# A two-helix minibinder against a Calidithermus tetratricopeptide repeat protein

The surface this binder covers is mostly helical, with a strip of nonpolar and small residues bordered by charged side chains and tryptophans. It belongs to a tetratricopeptide repeat protein from Calidithermus.

Target sequence: MKCDASTTFPPHPQEALSDLLGQARHYLLHDEPGRALRYAQQAEHLARRTDNPPQWAKAQLLWGIGCLQLERPDVAILVLTGALGTYRLLGDREGEWHTLRLIARGWEAMKDLEQAGQTRQAADALDVFPTDGWLEDLVDLVAL

Starting binder, 63 residues: MSRRRRRRRRRRRENFRAYLEFKDEVLDLLDELSDGGEDGDEFLATLMSIIRALAKAFFKFFL

Predicted structure:
């Protein structure tokens, strides 16, 4: 058996996921994106292995925000596209809306204003009125 | 009954799965290559340019 360590689960994965996501959010809000990425990546791994798509989408979103704060928009777009796909499978239009706005910020940082504009139009077409302050506070911090 | 809608949905899921495998491989490669990782490295910049073009192509399938 090769990857025994990779199959280890914490005894309470939902509580562990909530803690990891909360820590990632905390460090993003306190301008420590490097530490935030470590927690977001752990949350992504755990949520994916335990088949938890809502928390998996959040983990990918937080990871992407951290990449934007670290001035790696190329990596951010790569990760955030995964978040977008996950939110679409969930039918979570508010998550899609936030994710598209973040991807557009990534394209702007890469100076691809055509892609940024198309991405913002896609977000606008969702006609979302955000209600989840947990995500909105983070996205406002990055998207300004 | 919407056969066209089912085919489009299945195609999107297949594309998303392919994208996730691509993303996983790219991130694993970056982990193996990057240790001090803020790029002055011309090889990494070229690789990221190629990765960016491929991600852009996949992204268009989600829009």

All structures and binding changes here are computed, not measured. Each candidate is compared with the parent sequence, meaning the best design up to that point.

## L63F

The L63F swap is predicted to leave affinity about the same. The binder's terminal leucine only grazes the target, while phenylalanine comes with a backbone hydrogen bond to target R88. That bond needs no particular side chain, and the swap is not kept.

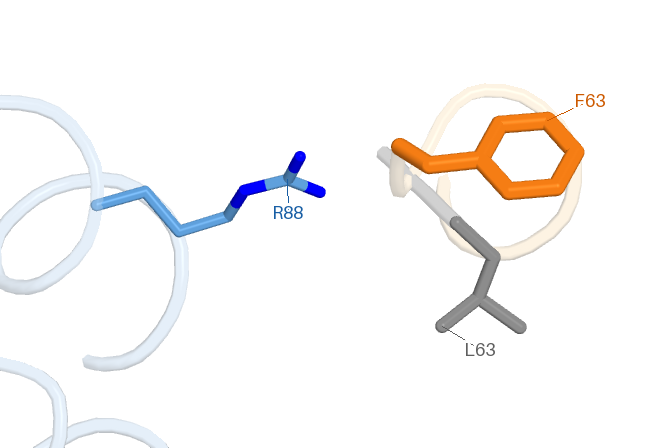
L63F beside target R88, with the old binder overlaid on the new pose; in close-ups, old side chains are gray, new ones orange and target residues blue. Each close-up shows one of several predicted models, with close polar atoms joined by dashes; the text goes by what most predictions agree on, which may be fewer bonds.

## Y19V

When Y19V is applied, binding should weaken sharply. Binder Y19 lies against target L78 and T81 and hydrogen-bonds to the L78 backbone. Valine is short and has no hydroxyl, so it probably fills neither role, though the candidate has no reliable pose to confirm this.

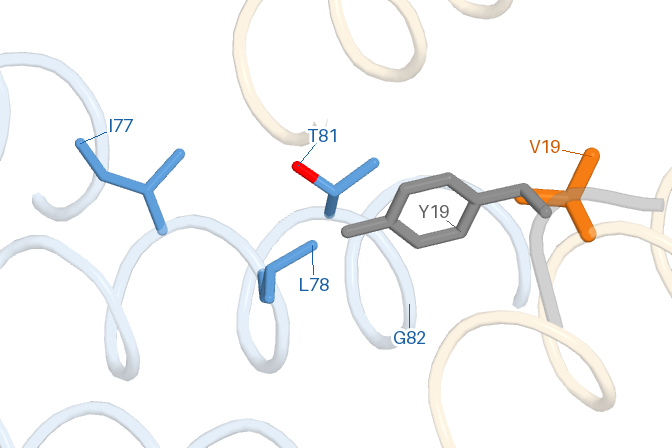
Y19V with target I77, L78, T81 and G82.

## F16L

The F16L variant seems, in the model, to bind less strongly than the parent sequence. Binder F16 covers target G82, G85, T86 and L89, whereas leucine reaches only G85 and T86. Glycines leave a helix surface exposed, and leucine may cover this patch less well.

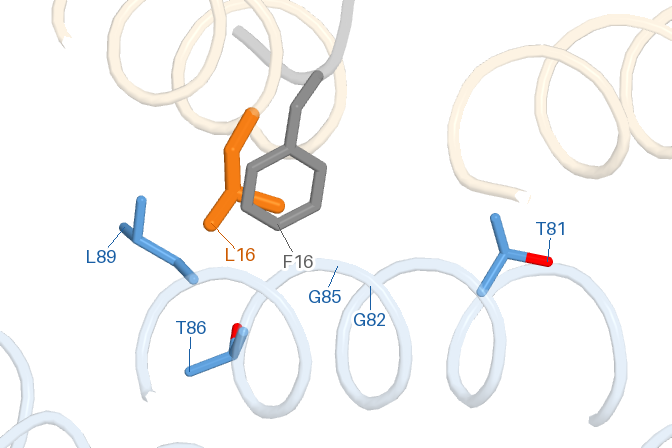
F16L with target G82, G85, T86 and L89.

## L27R/M48H/R52A/F62A

These swaps greatly compromise predicted affinity, leaving no trustworthy pose. They put a charge where binder L27 meets target W63 and L78, and remove the side chains resting on target D74, M110 and T81. Any of these changes could contribute.

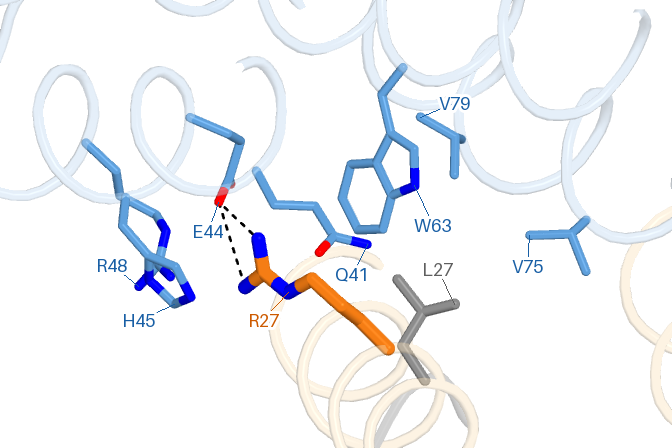
L27R with target E44, R48, W63, V75 and V79.

## F22L/V26S/L30F/R52K

With these swaps, binding should persist roughly unchanged. Binder positions 22 and 26 let go of target L78, and K52 still touches target M110 but lacks arginine's salt bridge to D74. Those contacts appear dispensable, although new packing of binder F58 on target T81 may compensate. The parent sequence stays.

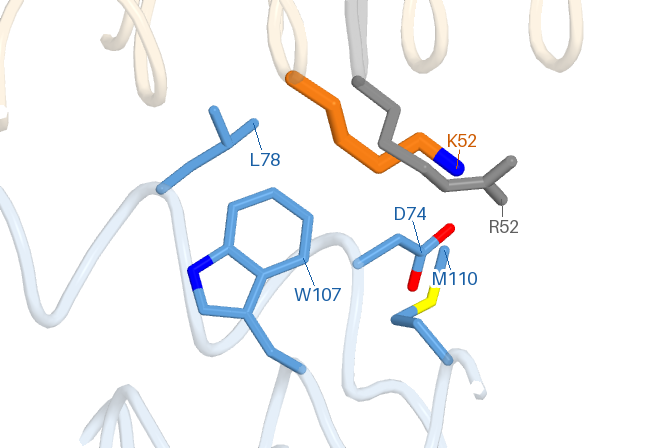
R52K with target D74, L78, W107 and M110.

## R13A/F16M/G36A/R52L

This variant is predicted to bind far more strongly and becomes the parent sequence. Binder L52 trades the salt bridge for broad packing on target D74, I77, L78, W107 and M110, a largely nonpolar patch that suits leucine. Binder A13 settles on target L89, M16 covers target G82 and G85, and A36 makes no lasting contact. Position 52 is a tempting explanation, but no candidate isolates its share.

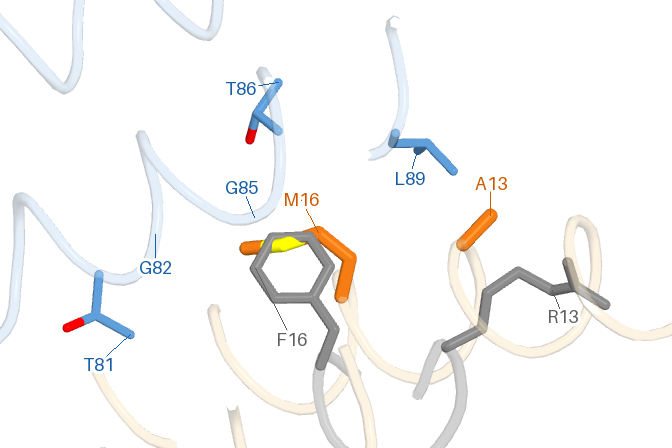
F16M and R13A with target G82, G85, T86 and L89.

## D24E/M48L/K56E/L63M

The combination severely reduces predicted affinity, and its pose is uncertain. In the parent sequence, binder D24 pairs with target R48, M48 rests on target D74, and K56 hydrogen-bonds to target Q115. Altered reach or the charge reversal could disturb these contacts, but the effects cannot be separated.

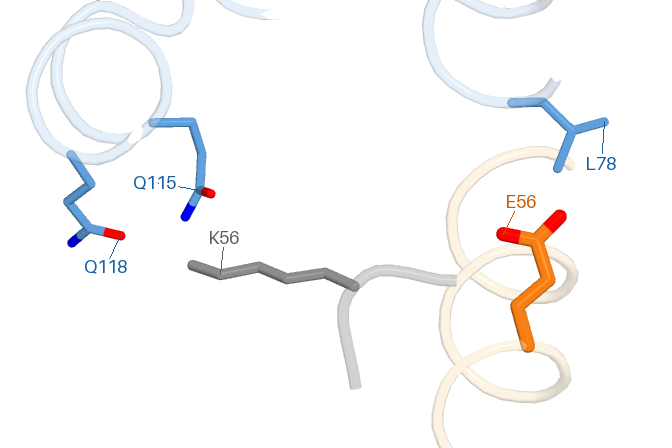
K56E, overlaid on the earlier design's pose, with target L78, Q115 and Q118.

## K60E

When K60E is applied, binding should strengthen, and this candidate becomes the parent sequence. Neither side chain holds a contact with the target. Elsewhere, binder K23 gains a salt bridge to target E44 and F59 reaches target G85, while K56 loses its hydrogen bond to target Q115. The effect looks indirect, perhaps from easing the binder's strong positive charge.

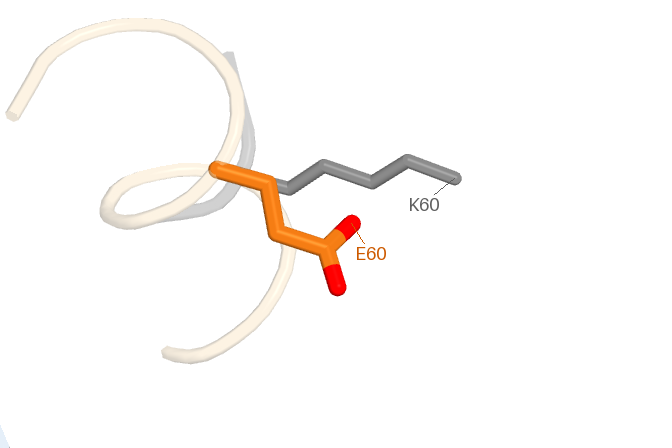
K60E, with no target residue near enough to draw.

## R9E/R12H/M48L/I51T

This variant appears to bind far less strongly in the prediction, with no dependable pose. Binder R9 normally lies on target L89 and hydrogen-bonds to its backbone, a bond glutamate's side chain cannot donate. The other swaps alter residues near target L89, D74 and L78, so the cause stays open.

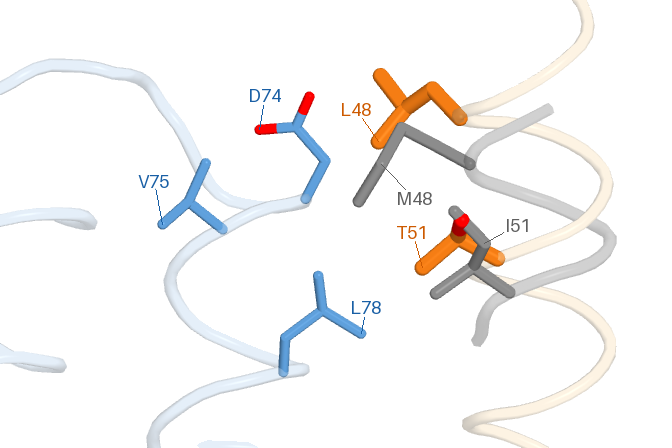
M48L and I51T with target D74, V75 and L78.

## F59T

The F59T swap lowers predicted affinity. Binder F59 spreads across target T81, L84, G85 and R88, while threonine merely brushes T81 and R88. This patch probably needs a large nonpolar side chain to cover it.

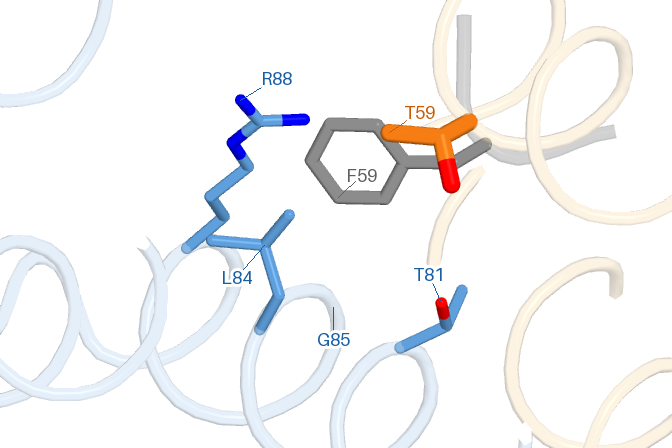
F59T with target T81, L84, G85 and R88.

## L20Y

With L20Y, binding should weaken. Tyrosine keeps binder L20's contacts with target R48 and W56 and adds Q60, but binder K23 loses its salt bridge to target E44. An added contact need not help if, as may happen here, it shifts the neighbors.

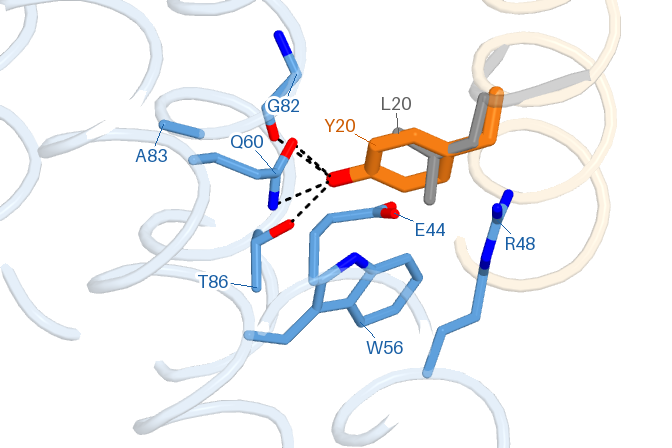
L20Y with target E44, R48, W56 and Q60.

## L30I/M48F/L52T/F59G

This variant is expected to bind much less strongly, and no convincing pose emerges. Threonine shrinks binder position 52 beside target I77 and W107, and glycine removes the ring covering target L84 and G85. Lost packing is plausible, though the other swaps may also matter.

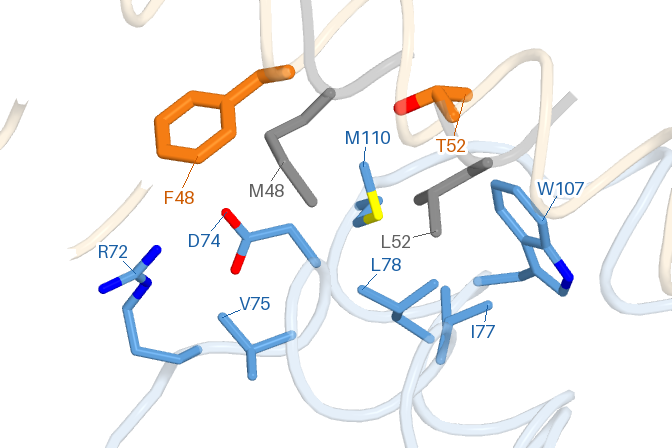
L52T and M48F with target D74, V75, I77, L78, W107 and M110.

## R9N/R17L/L20F/L52M

These swaps cut predicted affinity steeply. Binder M52 touches the same target residues as leucine, but N9 lets go of target L89, and F20 shifts from target R48 toward Q60 and G82. Binder K23 also loses target E44 and V79. The visible losses lie along the first helix, though no single swap can be blamed.

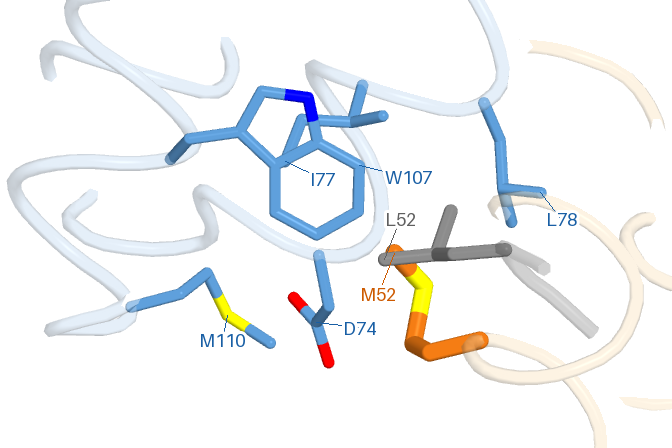
L52M with target D74, I77, L78, W107 and M110.

## L20I/F22M/L52F/F59R

When these swaps are applied, binding should weaken greatly. Binder R59 gives up the patch around target L84 for a hydrogen bond to Q115, F52 loses target L78, and I20 loses target R48. The bridge from binder K23 to target E44 disappears again, as it does with each replacement of L20.

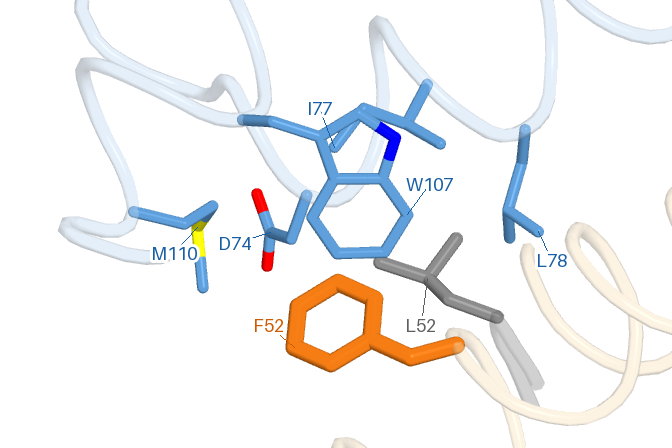
L52F with target D74, I77, L78, W107 and M110.

## A18Q

The A18Q variant seems, by prediction, to bind about as strongly as the parent sequence. Neither residue engages the target, which probably explains the tolerance. The swap is not kept.

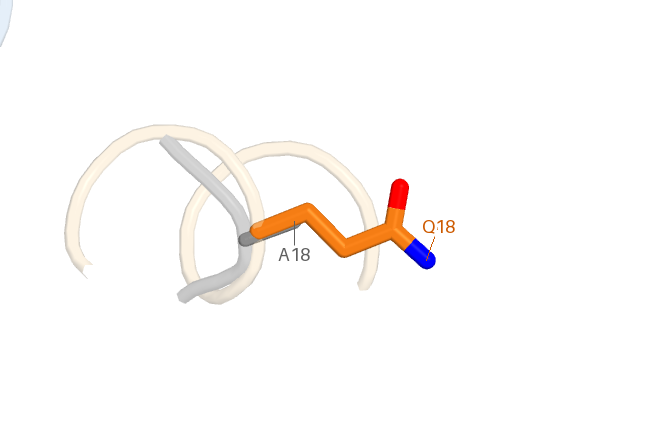
A18Q, with no target residue within drawing range.

## R17K

The R17K swap spares predicted affinity. It preserves the positive charge at a binder position with no persistent target contact, and the parent sequence stands.

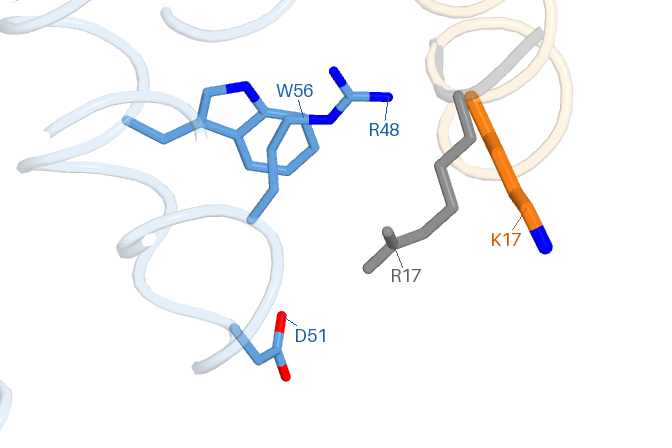
R17K with target R48, D51 and W56.

## K23M

With K23M, binding should fall off sharply. Binder K23 lays its hydrocarbon stem on target L78 and V79 and pairs its charged tip with E44, despite the like charge of target R48 nearby. Methionine mimics only the stem, suggesting that the charge matters, though the new pose is too uncertain to check.

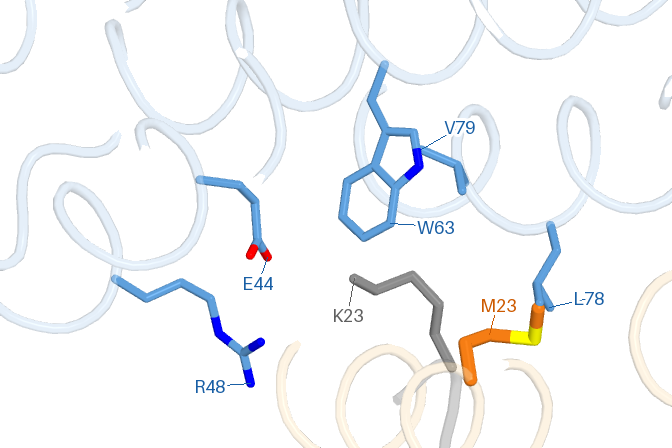
K23M, overlaid on the earlier design's pose, with target E44, R48, W63, L78 and V79.

## Y19W/D24N/K56M/F59N

This variant is modelled as binding far less strongly, without a reliable pose. It removes binder Y19's hydroxyl, the charge pairing D24 with target R48, and the F59 ring, while also altering the contact with target Q115. Several losses may add up.

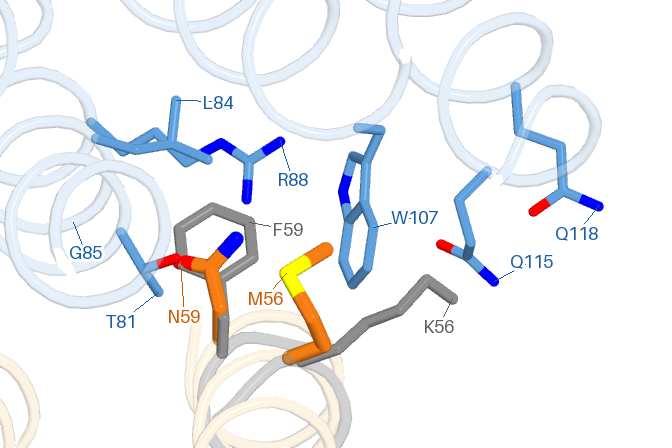
F59N and K56M with target T81, L84, G85, R88, W107 and Q115.

## L52Y

The L52Y swap drastically compromises predicted affinity. Binder L52 sits among target D74, I77, L78, W107 and M110, where a rigid ring with a polar tip may fit poorly. With the pose unresolved, that remains an inference.

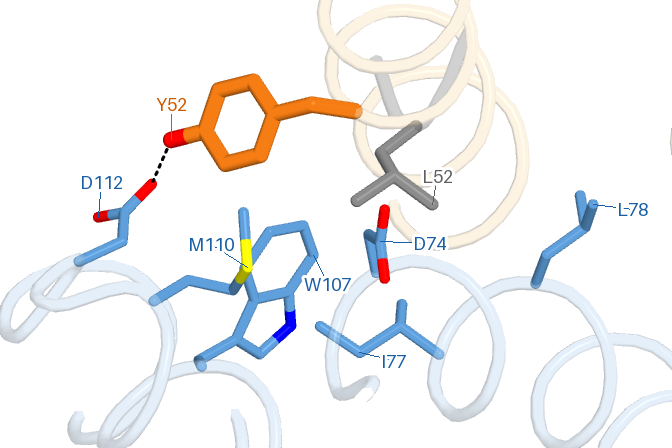
L52Y with target D74, I77, L78, W107, M110 and D112.

## What this target wants from a binder

The best design carries R13A/F16M/G36A/R52L/K60E. It has a confidently modelled interface and is predicted to bind far more strongly than the starting binder.

Final sequence: MSRRRRRRRRRRAENMRAYLEFKDEVLDLLDELSDAGEDGDEFLATLMSIILALAKAFFEFFL

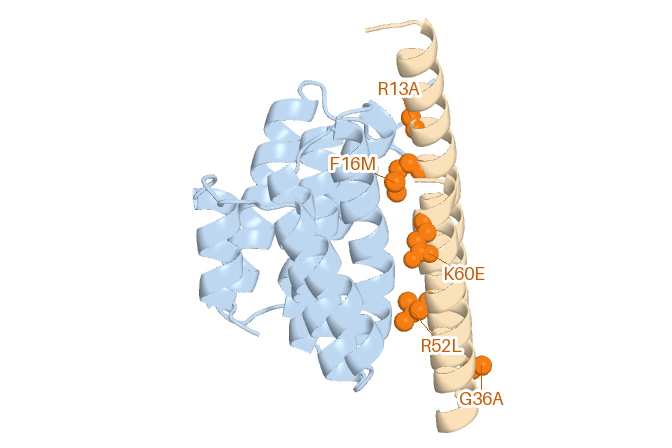
The final complex, with the target pale blue, the binder pale orange and side chains that differ from the start as orange spheres.

The predictions favor covering the target helix that runs from D74 to L89. Single swaps support tyrosine at binder position 19, bonded to the target L78 backbone, and phenylalanine at 59, over target L84 and G85. They also favor leucine over tyrosine at binder 52, near target W107, and at 20, against target W56. At binder 16, methionine and phenylalanine both reach target G82, which leucine misses.

Among charged residues, the predictions favor lysine at binder 23, facing target E44, and glutamate at 60, away from the interface. Binder R9 on target L89, D24 on R48, L27 on W63 and M48 on D74 are reasonable to keep, though they change only in groups. Binder positions 17 and 18 tolerate the swaps tried.

The predictions argue against shrinking binder positions 19 or 59, placing tyrosine at 20 or 52, or removing the charge at 23.